A nanobody against a TerB family tellurite resistance protein

The starting design was a 118-residue nanobody that sat across one helix of its target, a TerB family tellurite resistance protein from a Flavobacteriales bacterium. Its CDR3 loop covered the hydrophobic face of that helix, while CDR1 and CDR2 met the charged residues alongside. All the structures and binding effects we will discuss were computed, and none was measured at the bench.

The target sequence: MEFSENREERIAILTMLTHVSDMDGNIDEREELLIRSIAIKLNIDEQTTDDILSGTLSAEIKAPTDEWDRIPYFQMCVMASGVNGDFNEKETLYCKRLGMRLGLRDATLDKAIELFKQYYPKSVPLDLLKKTFQVNHN

The starting nanobody: QVQLVQSGGGLVQAGGSLRLSCAASVRGSRIFKMGWYRQAPGKQRELVADITSRGKINYADSGKGRFTISRDNAKNTVYLQMNRLKPEDTAVYYCHALLPGLNILDAWGQGTQVTVSS

Predicted starting complex, target first:
Amino acid sequence: MEFSENREERIAILTMLTHVSDMDGNIDEREELLIRSIAIKLNIDEQTTDDILSGTLSAEIKAPTDEWDRIPYFQMCVMASGVNGDFNEKETLYCKRLGMRLGLRDATLDKAIELFKQYYPKSVPLDLLKKTFQVNHN
Amino acid sequence: QVQLVQSGGGLVQAGGSLRLSCAASVRGSRIFKMGWYRQAPGKQRELVADITSRGKINYADSGKGRFTISRDNAKNTVYLQMNRLKPEDTAVYYCHALLPGLNILDAWGQGTQVTVSS
Repeated sequence: MEFSENREERIAILTMLTHVSDMDGNIDEREELLIRSIAIKLNIDEQTTDDILSGTLSAEIKAPTDEWDRIPYFQMCVMASGVNGDFNEKETLYCKRLGMRLGLRDATLDKAIELFKQYYPKSVPLDLLKKTFQVNHN
Repeated sequence: QVQLVQSGGGLVQAGGSLRLSCAASVRGSRIFKMGWYRQAPGKQRELVADITSRGKINYADSGKGRFTISRDNAKNTVYLQMNRLKPEDTAVYYCHALLPGLNILDAWGQGTQVTVSS
């Protein structure tokens, strides 16, 4: 499912996923695998992905500003990790770490994961995501 | 789809050397990690060594210091150089590749017998 035709936005999303806040933080090997899987879904080439992962390229200014606009990208993370249709605790933890980097609150992540489990192996339709999470807009 | 084709292996005397090769077929995807596992009779399959596309290497203790893994990203090929072989290295050696994608994929080679005689 394509959520944006804006390549700059897709690159900004990947950059957010790689952005660790501590000085000793490194992207875990499992997280990198997930990030590369998301890059493929977002139709971002390998060289651009490498540049983002190395810190050579950063383009956060085009990311969606509203939390609920970033939830479909979080669904991509969860769907990429769902090997064998099992939502084990280890894979859930890795996905939540990436969701936090997308700026999603912990309560939103938990609610989203519960919804994703109900639809697995299918993705939650975009209109249902908007309906479920947009209720908190002011 | 990824297909892994292994070559190398065979019978060698203790103290000898072998080089295993594994070439992957890929369609526009980069393989995240390639490596070697082995399974001796009556044992579980165990990691020998792996290497990521960015060159991070991990060796299991059993072959550390004797085995060298390397990777040619342009050819999507991984190599295992095994030196100072011991009878306990006798096993079927399997190539493994881990790929990113919509579904993360584990691909396995057909297996190559390595037999080390005393």

Numbering runs sequentially along each chain and follows no antibody scheme. At the centre, the binder's Phe32, Leu98, Pro100 and Ile104 gathered around the target's Leu33. Around them lay salt bridges, from the binder's Lys33 to target Glu29, from its Arg54 to target Glu32, and from its Arg30 to target Asp50. In each round a script edited the best design so far, which we will call the parent.

1. The predicted effect of I104M on affinity was severely detrimental. In the parent, Ile104 of CDR3 rested against the target's Leu33; with methionine there, the binder could not be placed with confidence. Both side chains are hydrophobic, so the likely issue was shape, since methionine is longer and more flexible than the compact, branched isoleucine.

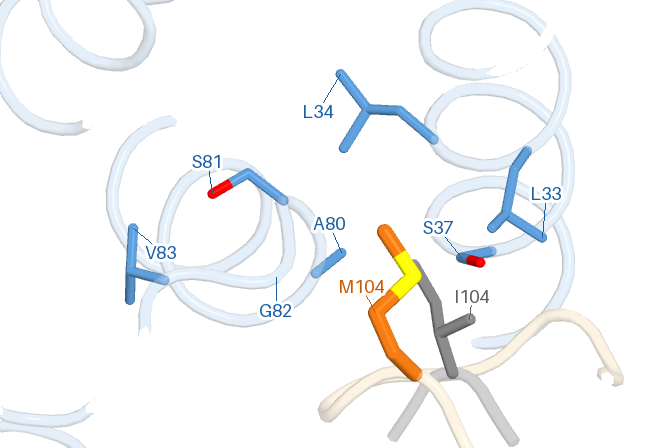
The I104M edit, with the old side chain in gray, the new one in orange, and target residues including Leu33, Leu34 and Val83 in blue. Each close-up shows one of several predicted models, with close polar atoms joined by dashes; the text goes by what most predictions agree on, which may be fewer bonds.

2. Next came L102G, and the computed verdict was a loss. Leu102 in CDR3 had leaned on the target's Lys41, whose long hydrocarbon stem makes a reasonable partner for leucine. Glycine removed that side chain and probably loosened the loop, and no reliable binding arrangement emerged in this parent.

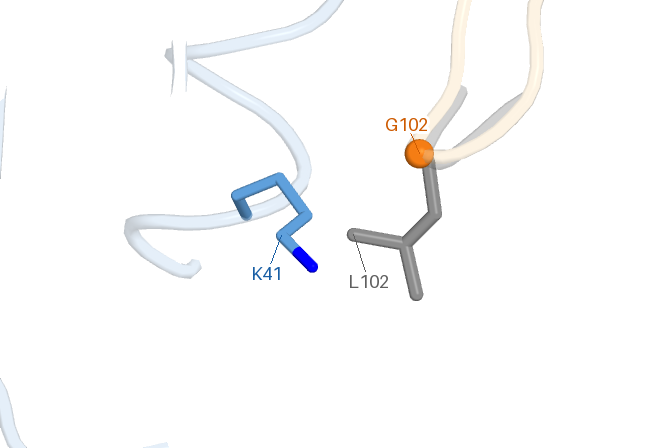
The L102G edit beside the target's Lys41.

3. In the model, S29E with K33P appeared to leave the binder far worse at binding, with no settled position on the target. Both edits fell in CDR1, where Ser29 had only grazed target Glu46, while Lys33 had lain against target Glu29 and formed a salt bridge with it. Proline gives up that charge and constrains the backbone, and the new glutamate may have been repelled by Glu46. We cannot separate the two effects.

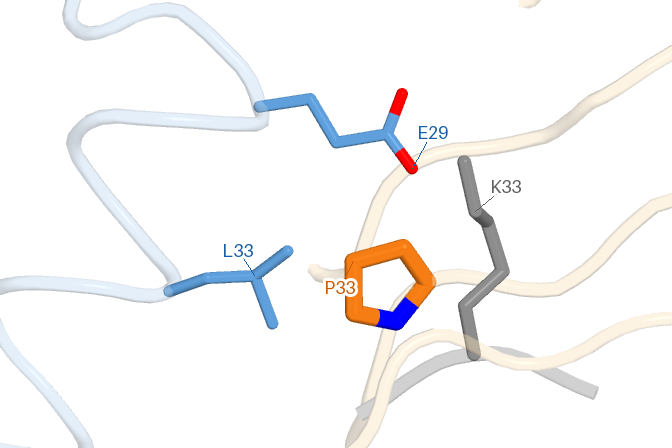
The K33P edit with the target's Glu29 and Leu33.

4. A quick pass on G101N suggested that it badly hurt predicted binding. Gly101 in CDR3 had made a backbone hydrogen bond to the target's Ser37, and the variant gave no trustworthy complex. Glycine lets a loop turn tightly and approach a helix closely, so asparagine may have lacked either the room or the backbone freedom.

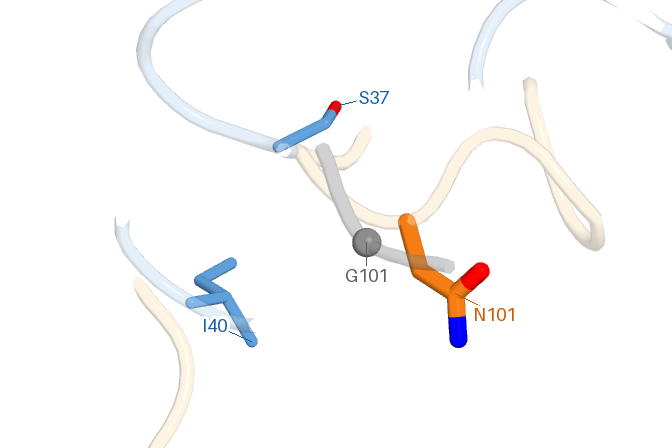
The G101N edit, laid onto the parent's pose, near the target's Ser37 and Ile40.

5. L102I left the nanobody a stronger predicted binder, and this variant became the parent. Where leucine had pressed on the target's Lys41, isoleucine only brushed Lys41, Met79 and Ala80. Those lighter contacts do not readily explain a gain, although the change in branching may have altered how CDR3 settled.

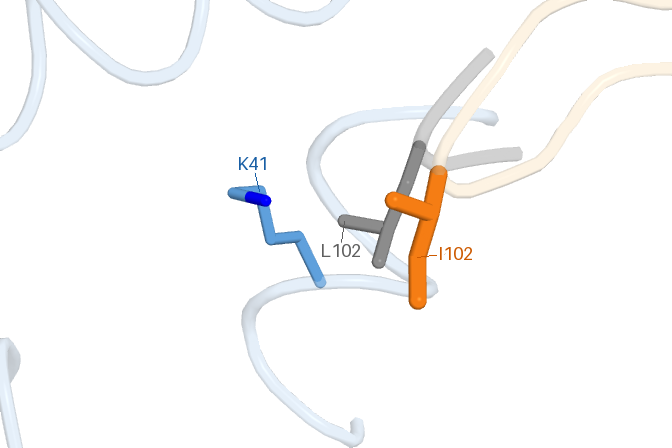
The L102I edit beside the target's Lys41.

6. The mutant carrying S29D and K56A was expected to bind far less avidly than the parent, and its placement was uncertain. The binder's Ser29 had been in marginal contact with target Glu46, as had Lys56 of CDR2 with target Glu29. Both edits made the binder more negative near acidic target residues, a plausible cause, though neither was tested alone.

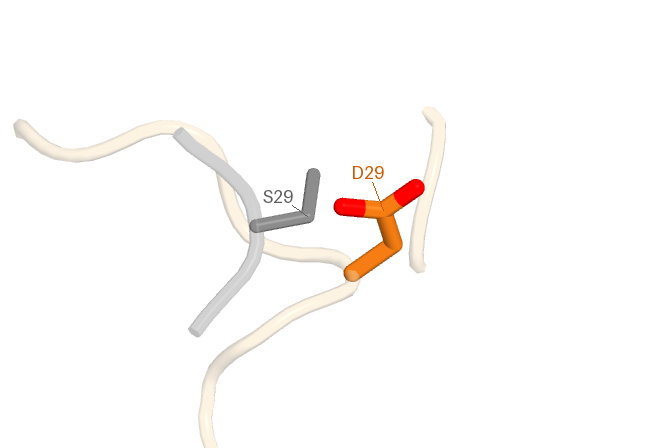
The S29D edit, laid onto the parent's pose, with no target residue close enough to be drawn.

7. For L98G with G101D, the modelled effect on affinity was strongly detrimental. In the parent's CDR3, Leu98 had covered the target's Leu33 and Gly101 had hydrogen bonded to its Ser37; the variant found no convincing fit. One edit stripped away a hydrophobic side chain, the other put a charge where the loop ran close to the helix, and either could have done the damage.

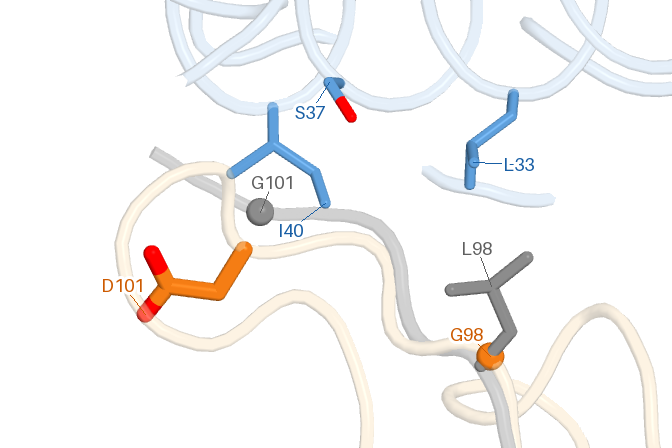
The L98G and G101D edits, laid onto the parent's pose, with the target's Leu33, Ser37 and Ile40.

8. For P100I, the computed verdict was a loss. Pro100 in CDR3 had touched the target's Leu33, Arg36, Ser37 and Ile40, and isoleucine kept all but Ser37. Elsewhere, the binder's Gly101 lost its hydrogen bond to Ser37, and its Arg54 switched from target Glu32 to Asp50. The binder's Ile104 gained contact with Ser37 and a backbone hydrogen bond to target Asn84, but the rearrangement apparently cost more than it returned.

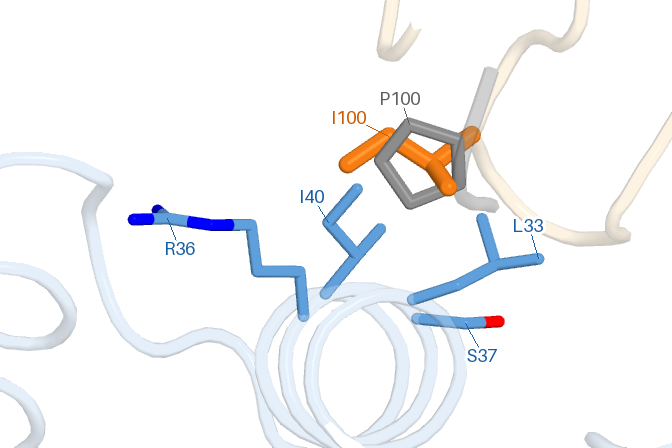
The P100I edit among the target's Leu33, Arg36, Ser37 and Ile40.

9. In the model, P100K appeared to make the binder much worse at binding. Proline's seat on the target helix gave way to a complex too uncertain to read. Lysine would have brought a positive charge close to the target's Arg36 and its hydrophobic Leu33 and Ile40, probably an unwelcoming setting.

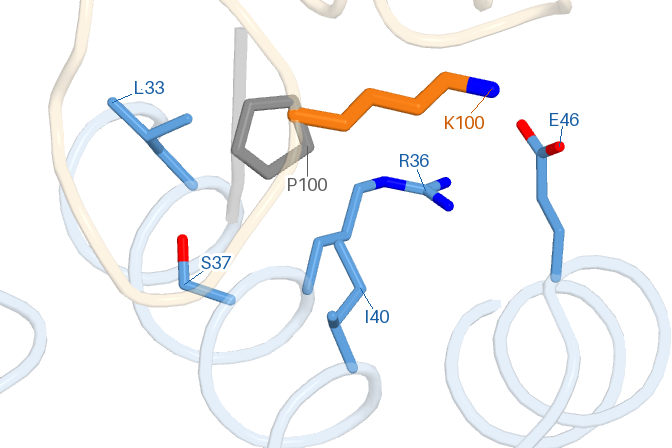
The P100K edit, laid onto the parent's pose, with the target's Leu33, Arg36, Ser37, Ile40 and Glu46.

10. A quick look at I104L showed a sharp fall in predicted binding. The parent's Ile104 lay against the target's Leu33 and Ala80, whereas the leucine variant had no dependable pose. Leucine differs from isoleucine only in where it branches. Taken with the methionine result, this suggested that the position needed isoleucine's particular shape.

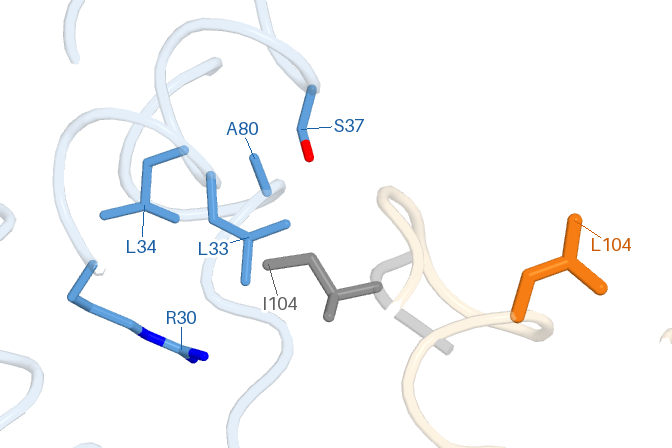
The I104L edit, laid onto the parent's pose, with target residues including Leu33, Leu34 and Ala80.

11. R30L left the nanobody a weaker binder in the prediction. The binder's Arg30, in CDR1, had no consistent target contact in this parent, despite its salt bridge in the starting design, and leucine merely skimmed target Glu46. The contacts do not explain the loss, though a positive charge near the target's Glu46 and Asp50 may have helped at a distance.

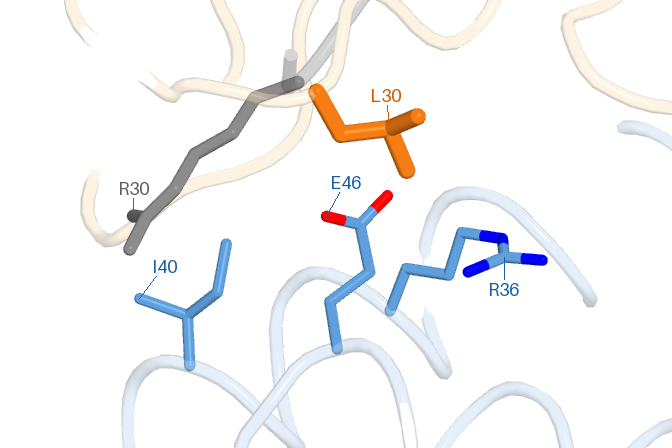
The R30L edit with the target's Arg36, Ile40 and Glu46.

12. The mutant combining P100Y and I102G was expected to bind more avidly than the parent, and both edits were carried forward. Tyr100 kept proline's contacts with the target's Leu33, Arg36, Ser37 and Ile40 and added a hydrogen bond to Glu46. Gly102 retained only a light touch on target Lys41. The binder's Arg30 now met target Ile40, its Ile104 met Val83, and its Arg54 traded Glu32 for Asp50, while Gly101 lost its bond to Ser37. Tyrosine is a tempting explanation, since its ring can cover a helix while its hydroxyl reaches an acid, but it was never tried alone. Notice that glycine at 102 had been unfavorable in round 2, so its effect may have depended on its neighbours or simply been outweighed.

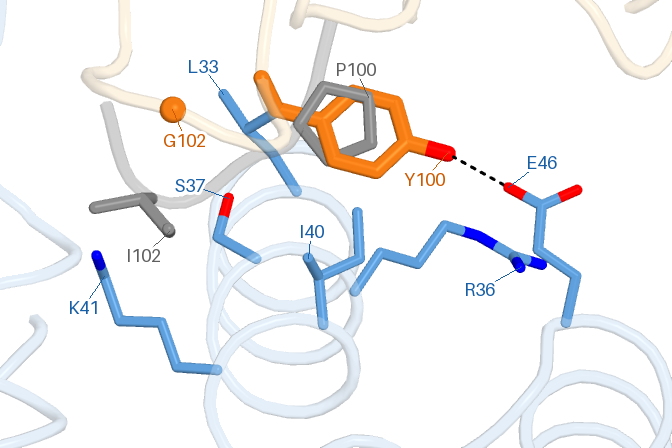
The P100Y and I102G edits with the target's Leu33, Arg36, Ser37, Ile40, Lys41 and Glu46.

13. The predicted effect of S29H on affinity was beneficial, and the edit was kept. Neither serine nor histidine at this CDR1 position held a lasting contact with the target, so any benefit was presumably indirect. The binder's Tyr100 settled against target Glu46, and the backbones of its Gly102 and Asn103 gained hydrogen bonds to target Ser37. In exchange, its Arg30 left target Ile40 and its Asp106 lost a hydrogen bond to target Asn84.

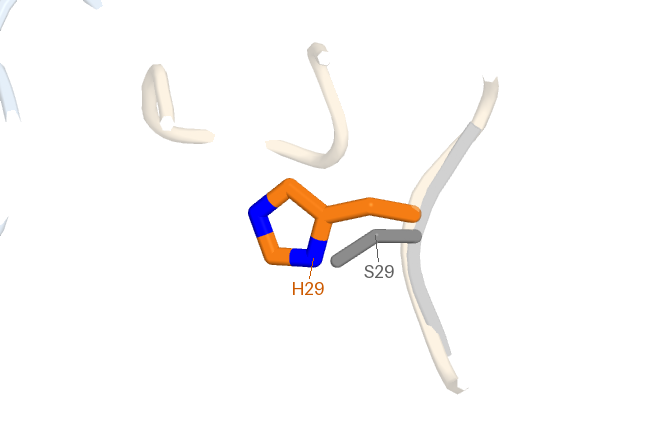
The S29H edit, with no target residue near enough to be drawn.

14. On G101Y, the computed verdict was a heavy loss. Glycine had lightly touched the target's Ser37 and Ile40. The new tyrosine lay against Ile40, and the binder's Asp106 regained a hydrogen bond to target Asn84, but neighbouring Tyr100 no longer rested on target Glu46. The extra bulk may have pushed the loop out of its preferred position, consistent with the earlier replacements of this glycine.

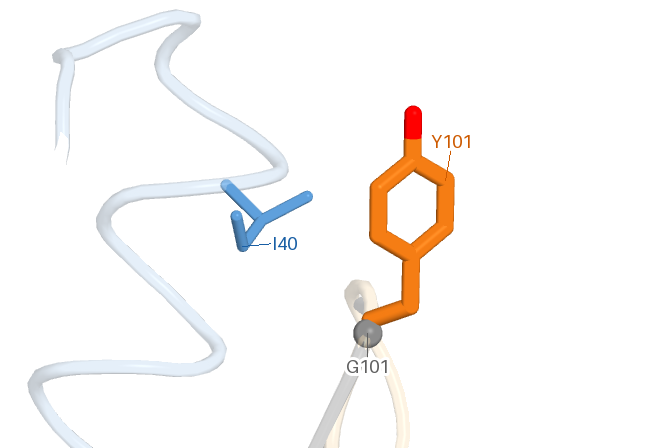
The G101Y edit beside the target's Ile40.

15. In the model, D106E appeared to leave the binder better at binding, and the variant became the parent. This CDR3 residue made a backbone hydrogen bond to the target's Asn84 both before and after. Glutamate keeps the charge and reaches one carbon further, but the unchanged contacts offer no explanation for the gain.

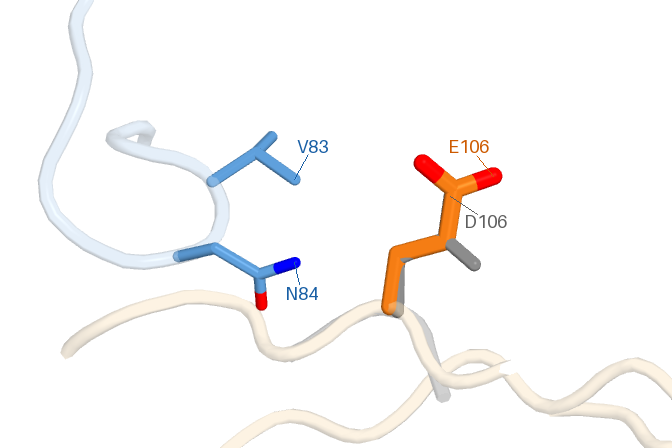
The D106E edit with the target's Val83 and Asn84.

16. A quick pass on Y100K indicated serious harm to predicted binding. The binder's Tyr100 had spanned the target's Leu33, Arg36, Ser37, Ile40 and Glu46, hydrogen bonding to the last, and with lysine no credible arrangement remained. Lysine might in principle have paired with Glu46, but losing the ring and bringing a like charge near Arg36 probably mattered more, echoing round 9.

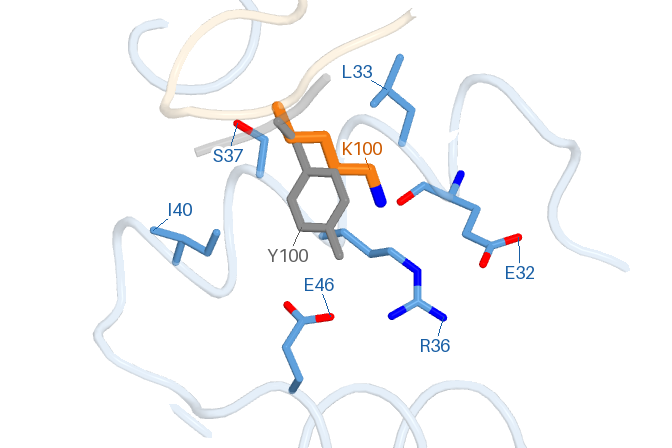
The Y100K edit, laid onto the parent's pose, with target residues including Leu33, Arg36, Ile40 and Glu46.

The best design overall came from round 15 and differed from the start by S29H, P100Y, L102G and D106E. It was predicted to bind far better than the starting nanobody, with a confidently modelled interface.

Its sequence: QVQLVQSGGGLVQAGGSLRLSCAASVRGHRIFKMGWYRQAPGKQRELVADITSRGKINYADSGKGRFTISRDNAKNTVYLQMNRLKPEDTAVYYCHALLYGGNILEAWGQGTQVTVSS

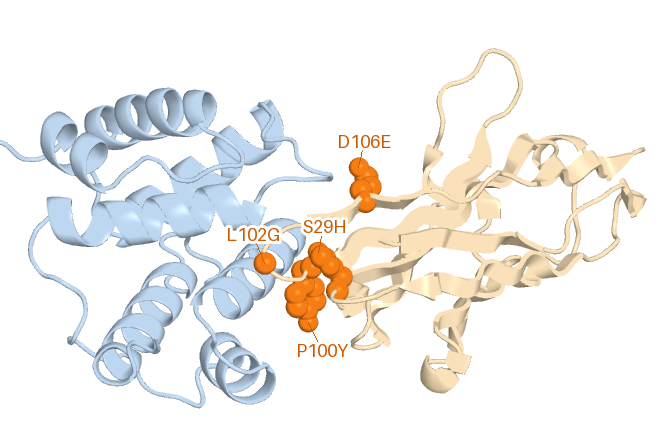
The whole final complex, with the target in pale blue, the binder in pale orange and the side chains that differ from the start as orange spheres.

So what did this target want from a binder? The predictions favored a hydrophobic cluster around target Leu33, supplied by the binder's Phe32, Leu98, Tyr100 and Ile104, although Phe32 was never varied. At binder position 100 they favored tyrosine, introduced together with Gly102, lying along the helix and reaching target Glu46. At 104 they favored isoleucine, which in the final design touched the target's Leu33, Leu34, Ser81 and Val83 and made backbone hydrogen bonds with Gly82 and Asn84. Between these, they favored glycine at 101, with the backbone of 102 and 103 bonding to target Ser37.

At the rim, the favored design answered acids with bases, pairing the binder's Arg30, Lys33 and Arg54 with the target's Glu46, Glu29 and Asp50, respectively. The binder's His29 and Glu106 also improved predicted binding, for less clear reasons. The predictions argued against lysine or isoleucine at 100, a side chain at 101, and even close hydrophobic substitutes at 104. They also argued against making CDR1 and CDR2 less positive, though most of that evidence came from paired edits.